A binder that settles on a patch of loops and strands has two chemical demands to meet at once. It must cover nonpolar side chains closely enough to displace water, and it must leave the neighboring charges and backbone groups with partners, whether its own atoms or the solvent. The target here, the autoproteolytic subunit of translesion error-prone DNA polymerase V from Prevotellaceae, presents such a patch to a helical minibinder of 75 residues.

Target sequence: MGNIKIKRGVFDTKLELEHAGIKAGFPSPADDYIHDTLDFNRDYIRHPEASFYGDVEGDSMKDAGIFDGDRVIIDKAVEPHHGSIVVAFWNGEFTIKYLDLTHKAEGYIELRPANPDFPVFKVEAGDNFEVWGVVIHLIRTFENV

Starting binder sequence: SEARQKYISTMAKILRIALLNADSFEDKRELVRGFAKRLGKKGFTAEEIEKELLYYNPESIKEVQKYDSYEELMQ

Computed backbone of the complex, before any changes:
């Protein structure tokens, strides 16, 4: 099963980066394009008090491009919609899945993996269930420095 | 019982997500009606349904209640 370990981040501190325009196939001189600063927390974190990060475990979302060891940013203040990637509490565990609202008028929802080797979870009456937050960003580290 | 309470609580939580994704007030009314009707068919009373749905969805349920009673919604 694909699981996620959730951690509260400190998102109220500025993390400024120089913004540079980079286009595929052409060199971009950095000084010609550095006109703004990027504050990483300000620009990517919409609701710092409601934001967390999660370390992804397993392969249940691999066809969505989310792999074991990836980090996601989760925002509890974002309203989930059909097709949102969510962190849900489901029968004792936090899990990362697509939210499938196709059957909302029929009184149930589904939590859908992005991997055919993993099951679709039908949220049934009597289940311990909550959509905990919406995944808004993926962070993958290519180099451990 | 605990199983009966979990049944209605889970349905109310599902309704909350559905209501956040409703396109219009009329869609909200139809969602509330459908969930109330399902719960009624499972033997929940109008009082039980109102209490639980209001607990999880206070704003949407209060808005719908201006136009529909739970007895009407359960039919």
């Amino acid at each position: 099963m694909g699981n996620i370990k959730i951690k509260r981040g400190v998102f109220d501190t500025k993390l400024e980066l120089e913004h540079a325009g980079i286009k595929a196939g052409f060199p971009s001189p950095a000084d010609d394009y550095i006109h703004d600063t990027l504050d990483f927390n300000r620009d990517y974190i919409r609701h710092p008090e409601a934001s967390f990060y999660g370390d992804v475990e397993g392969d249940s979302m691999k066809d969505a491009g989310i792999f074991d060891g990836d980090r996601v940013i989760i925002d509890k203040a974002v309203e989930p919609h059909h097709g949102s990637i969510v962190v849900a509490f489901w029968n004792g565990e936090f899990t990362i899945k697509y939210l499938d609202l196709t059957h909302k008028a029929e009184g149930y929802i589904e939590l859908r993996p992005a991997n055919p080797d993993f099951p679709v979870f039908k949220v049934e009456a009597g289940d311990n269930f909550e959509v905990w937050g919406v995944v808004i960003h993926l962070i993958r580290t290519f180099e451990n420095v | 019982s605990e199983a009966r309470q979990k049944y209605i609580s889970t349905m109310a939580k599902i309704l909350r997500i559905a209501l956040l994704n409703a396109d219009s007030f009329e869609d909200k009314r139809e969602l509330v009606r459908g969930f109330a009707k399902r719960l009624g068919k499972k033997g929940f009373t109008a009082e039980e349904i109102e209490k639980e749905l209001l607990y999880y969805n206070p704003e949407s349920i209060k808005e719908v209640q201006k136009y529909d009673s739970y007895e009407e919604l359960m039919q």

Every structure and every effect on binding described below is a computed estimate, presumably reasonable but never measured.

In the starting design, helix 1 supplies most of the contacts. It runs from the target loop around Ala125, across the strand residues Val123, Phe129 and Val131, to Pro80. Helix 2 lies beside the target loop from Lys104 to Gly107. Each trial mutates the baseline, meaning the best design so far, and is judged against it.

Trial 1 makes the mutation M11R in helix 1, where the binder's Met11 only grazes the target's Gly107. The variant is predicted to lose much of its affinity. No reliable bound arrangement emerges, so new contacts cannot be assigned. One inference is that a long, charged side chain is hard to accommodate here, however little the methionine touches.

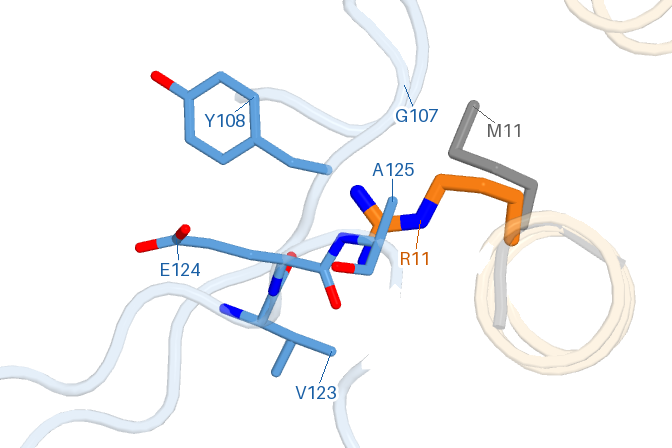
M11R is overlaid on the baseline pose near target Gly107, Tyr108 and Ala125, with the old side chain gray, the new one orange and target residues blue. In every panel, a dashed line is a polar contact in that particular model; only those that persist from model to model count as bonds in the text.

Trial 2 combines F35Q and R38K in helix 2. Phe35 rests on the target's Gly107, while Arg38 hydrogen bonds to the backbone of Ala105 and lies against Glu106. The predicted effect on binding is strongly detrimental, and the binder's placement becomes uncertain. One mutation makes a nonpolar position polar and the other removes a guanidinium group, but this trial cannot apportion the loss.

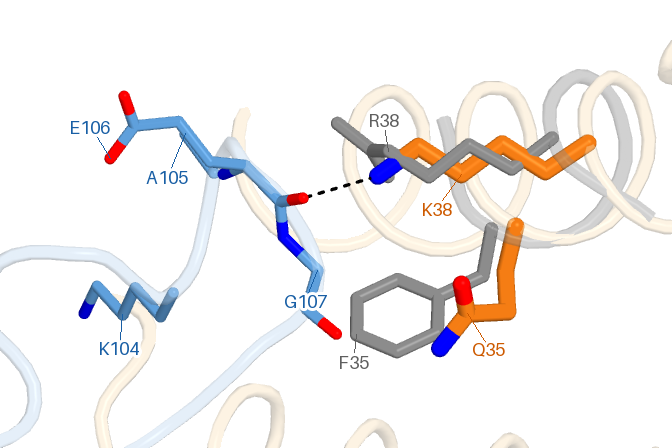
F35Q and R38K are shown beside target residues Lys104 through Gly107.

Trial 3 introduces I14E, replacing an isoleucine that sits against the target's Tyr108 and Val123. The resulting binder is expected to grip far less firmly, and it has no dependable pose. Burying a carboxylate against these side chains probably costs hydration that nothing repays.

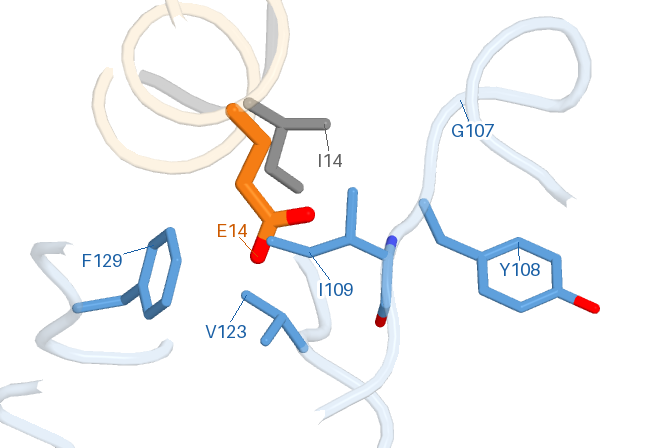
I14E is superimposed on the baseline near target Tyr108, Ile109 and Val123.

Trial 4 pairs Y7F with T10S. Both original residues touch the target's Ala125, and Thr10 also hydrogen bonds to the backbone of Asp127. Predicted affinity falls sharply, leaving no trustworthy complex to inspect. The binder gives up only a hydroxyl at position 7 and a methyl at position 10, which suggests that one or both of these small groups matter.

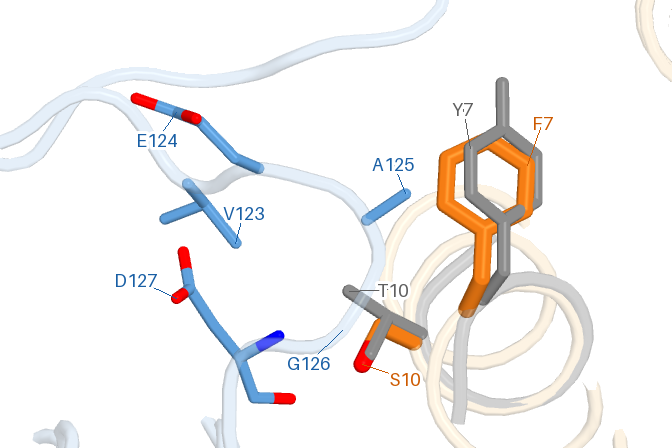
Y7F and T10S are overlaid on the baseline beside target Ala125, Gly126 and Asp127.

Trial 5 tests L31K, at a helix 2 leucine that leans on the target's Lys104. The computed effect is highly unfavorable, and the docking is unresolved. Leucine can cover the hydrocarbon stem of a lysine, whereas a second lysine would likely bring like charges together.

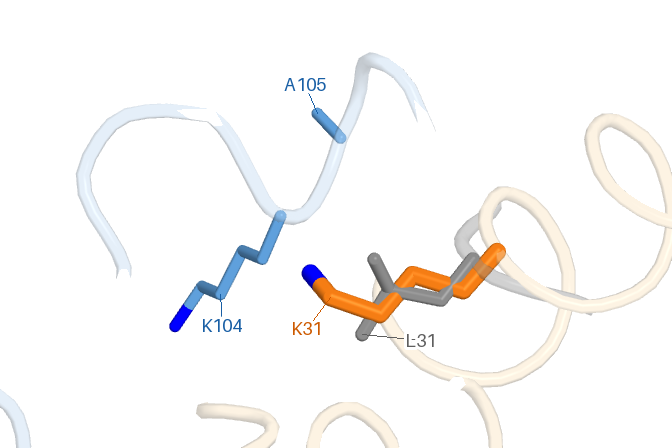
L31K is placed on the baseline pose next to target Lys104 and Ala105.

Trial 6 makes I14F, exchanging the branched side chain on the target's Tyr108 and Val123 for an aromatic ring. This yields a much weaker predicted grip and no settled pose. Taken with I14E, it suggests that position 14 needs a particular shape as well as nonpolar character.

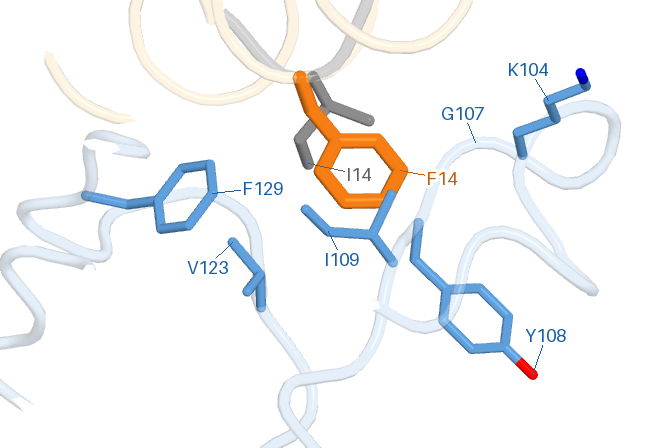
I14F is overlaid on the baseline among target Tyr108, Ile109, Val123 and Phe129.

Trial 7 introduces K6Y early in helix 1, where the lysine lies across the target's Gly126. The variant is expected to lose a great deal of affinity, and its contacts cannot be read with confidence. A rigid ring may fit this loop less readily than a flexible chain, or the lost charge may matter.

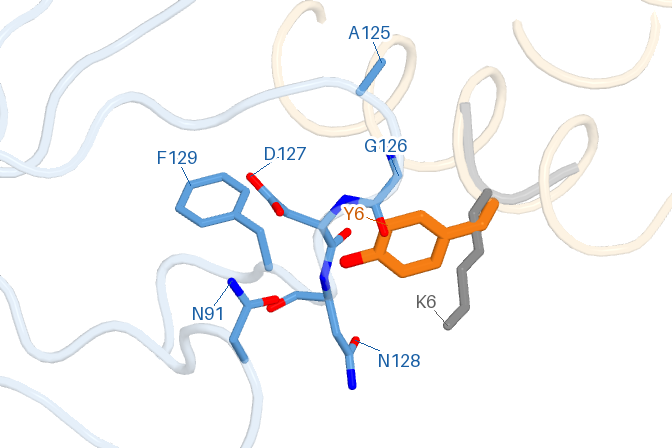
K6Y is superimposed on the baseline near target Gly126, Asp127 and Asn128.

Trial 8 makes R38L, removing the arginine that bonds to the backbone of the target's Ala105 and touches Glu106. The predicted effect on binding is about neutral, and the baseline is retained. Leu38 merely brushes the target's Glu106 and Gly107. The hydrogen bond thus appears dispensable in this setting, perhaps because an exposed bond gains little over bonding to water.

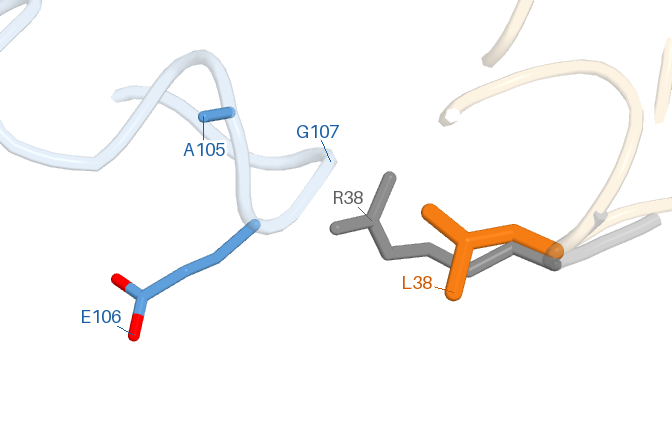
R38L is shown with target Ala105, Glu106 and Gly107.

Trial 9 joins I14A to R38E, altering the contact with the target's Tyr108 and Val123 along with that to Ala105 and Glu106. The modelled binder holds far less firmly and takes no clear position. Alanine could leave a cavity, and glutamate could repel the target's Glu106, but neither effect is isolated.

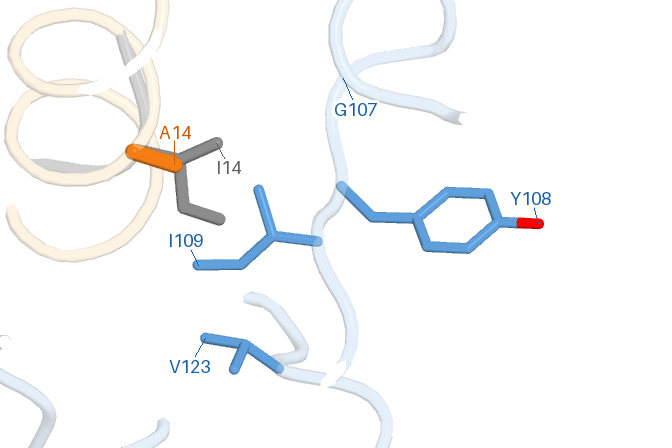
I14A is overlaid on the baseline near target Tyr108, Ile109 and Val123.

Trial 10 tests T10W, at the threonine that touches the target's Ala125 and bonds to the Asp127 backbone. The variant is predicted to suffer a large loss of affinity, with no credible bound geometry. Tryptophan removes the hydroxyl and probably crowds the loop.

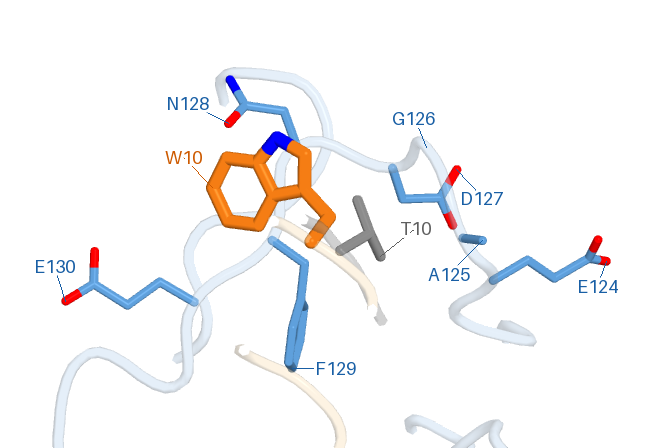
T10W is shown against target residues Glu124 through Glu130.

Trial 11 replaces the same threonine, beside the target's Ala125 and Asp127, through T10Y. The computed effect is severely detrimental, and the pose is again uncertain. Tyrosine has a hydroxyl, but presumably holds it too far from the helix to reproduce the threonine's hydrogen bond.

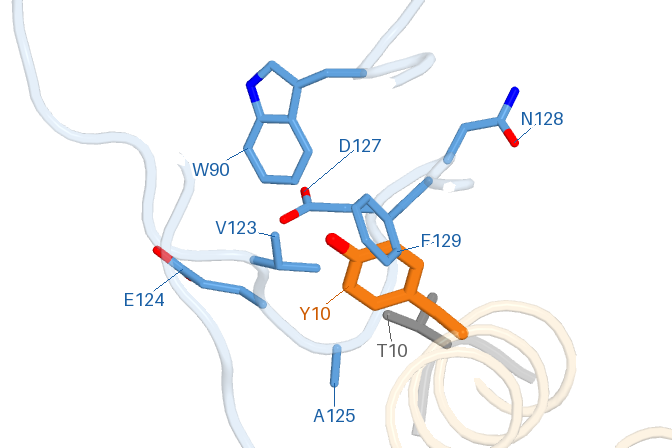
T10Y is placed on the baseline pose near target Ala125, Asp127 and Phe129.

Trial 12 makes I17V, shortening a side chain nestled among the target's Leu101, Phe129 and Val131. The expected grip is far weaker, and no convincing complex forms in the prediction. Since only a methylene group is lost, this hydrophobic cluster may need complete filling, although valine's lower helix propensity could also contribute.

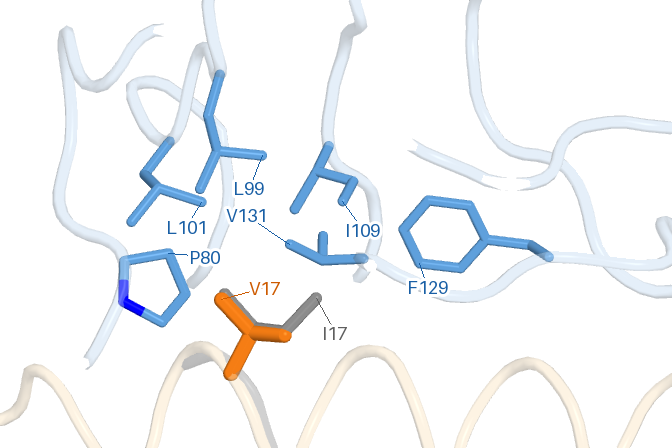
I17V is superimposed on the baseline among target Leu101, Phe129 and Val131.

Trial 13 introduces F35E where the binder's ring covers the target's Gly107. Predicted affinity drops steeply, and the interface cannot be defined. Glycine offers no side chain to pair with a carboxylate, so the new charge may be partly buried without compensation.

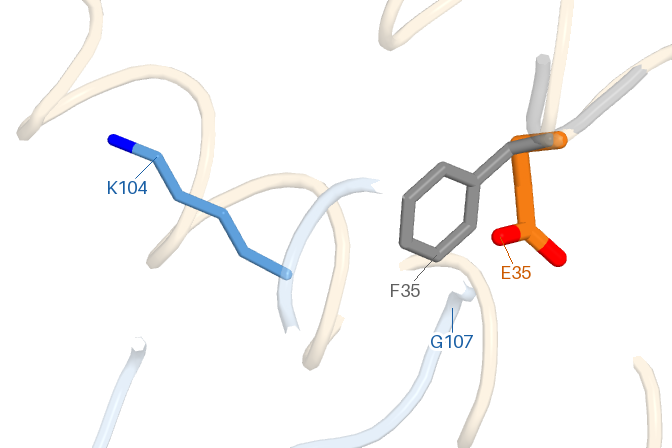
F35E is shown near target Lys104 and Gly107.

Trial 14 tests K13L, at a helix 1 lysine in only glancing contact with the target's Phe129. The modelled effect on binding is very unfavorable, with no reliable placement of the binder. So light a contact does not explain so large a loss.

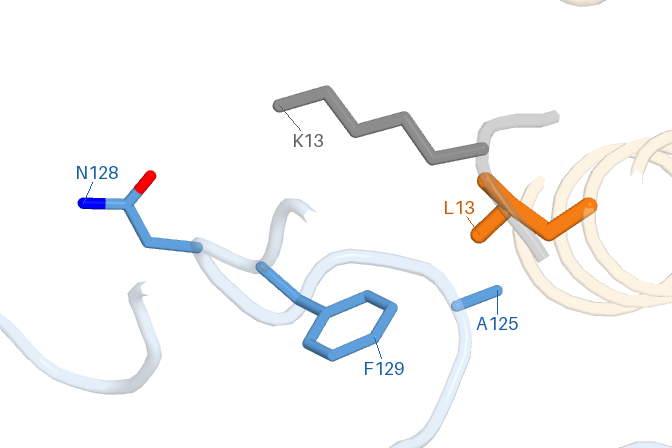
K13L is shown with target Ala125, Asn128 and Phe129.

Trial 15 makes D27E in helix 2, where the aspartate has no persistent contact with the target. This yields a binder predicted to grip more firmly, and it becomes the baseline. Glu27 forms a salt bridge with the target's Lys104. The charge is unchanged, so the likely advantage is reach: an extra methylene brings the carboxylate within range of the amine.

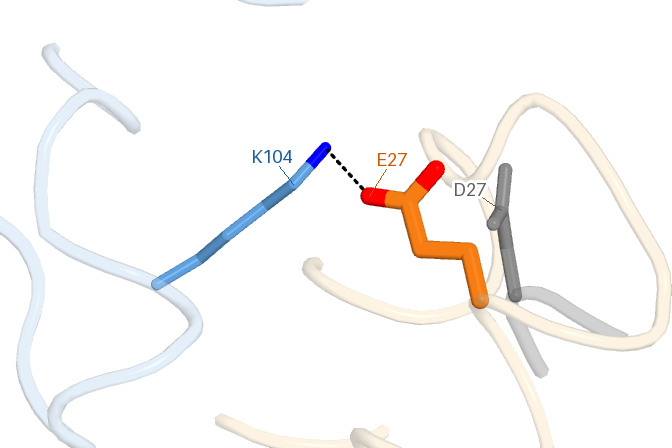
D27E is shown beside target Lys104.

Trial 16 adds F35A, taking away the ring that rests on the target's Gly107. The variant is predicted to gain affinity, and F35A is carried forward with D27E. Ala35 makes no lasting target contact, and the binder's Arg38 stops leaning on the target's Glu106, so the contacts do not account for the gain. A small, helix-favoring residue may let helix 2 settle more comfortably without the polarity of glutamine or glutamate, though those were tried before Glu27 was present.

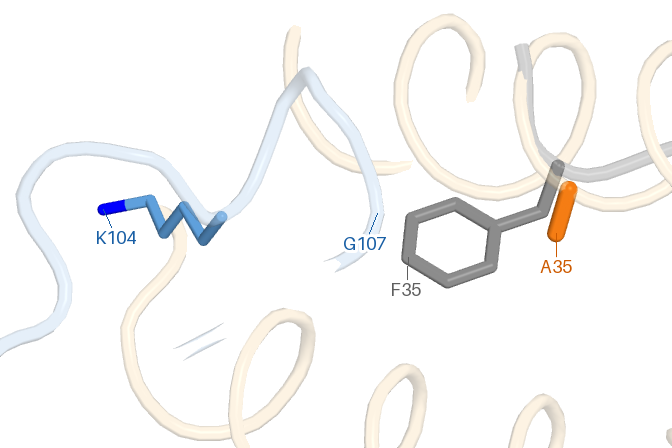
F35A is shown near target Lys104 and Gly107.

Trial 17 combines M11A and Y70I. In the current baseline Met11 lies against the target's Ala125, while Tyr70, in helix 5, has no regular contact with the target. The predicted effect is favorable, and both mutations enter the baseline. Ala11 just skims Ala125, and Ile70 stays out of the interface. Less bulk at position 11 would be consistent with the result for arginine, but Y70I could act through the binder's own fold, so neither can be credited alone.

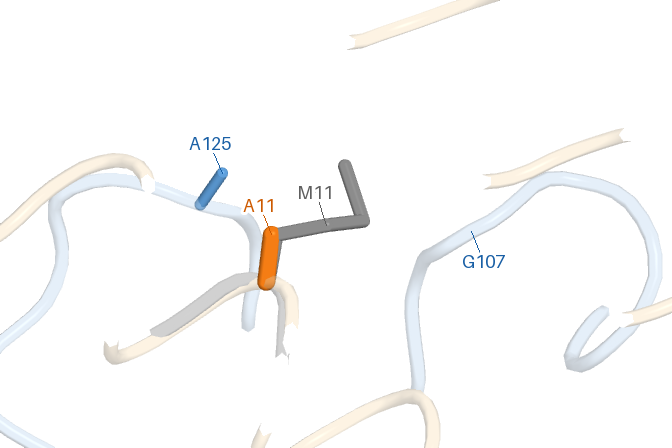
M11A is shown with target Gly107 and Ala125.

Trial 18 makes R38K by itself. In this baseline Arg38 bonds to the backbone of the target's Ala105 and once more touches Glu106. The resulting binder is expected to hold much less firmly, and the mutation is set aside. Lys38 bonds to the Glu106 backbone instead, and the binder's Asn21 gains a hydrogen bond to the backbone of the target's His82. Because leucine is tolerated in the starting design, losing the arginine's bond is an incomplete explanation. Lysine may draw the binder into a less favorable position despite the new bonds.

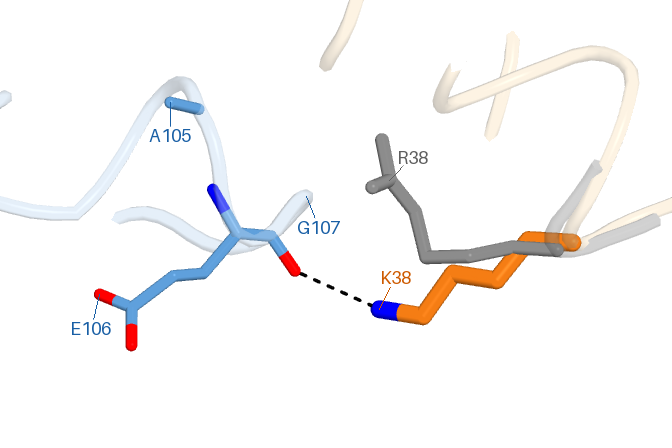
R38K is shown beside target Ala105, Glu106 and Gly107.

The best design overall is that of trial 17, carrying M11A, D27E, F35A and Y70I. It is predicted to bind far better than the starting design, and its interface is modelled with confidence.

Final binder sequence: SEARQKYISTAAKILRIALLNADSFEEKRELVRGAAKRLGKKGFTAEEIEKELLYYNPESIKEVQKYDSIEELMQ

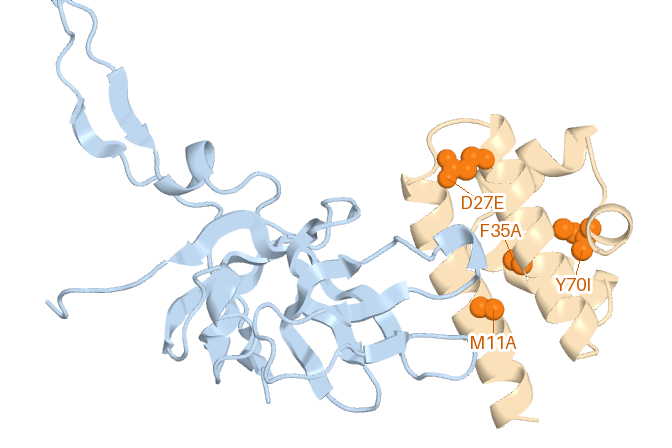
The whole final complex shows the target in pale blue and the binder in pale orange, with side chains that differ from the start as orange spheres.

For this target, the predictions favor a closely fitted aliphatic center on helix 1, with Ile14 against the target's Tyr108 and Val123, and Ile17 against Leu101, Phe129 and Val131. Compact polar residues flank that center and engage the target's backbone, Thr10 at Asp127 and Asn21 at Pro80, although Asn21 is not itself varied. Lys6 and Tyr7 cover the target loop at Ala125 and Gly126, and Lys13 is preferred to leucine. The target's Lys104 is best met with both nonpolar cover, from Ala18 and Leu31, and an acid long enough to reach it, Glu27.

At the margins, the predictions favor alanine at binder position 35 and accept it at position 11, where it is tested only alongside Ile70. Position 38 suits arginine, or leucine in the starting design, but not lysine. The changes to avoid are charges at positions 11, 14, 31 and 35 of the kinds tried here, aromatic rings at positions 6, 10 and 14, and a shorter side chain at position 17.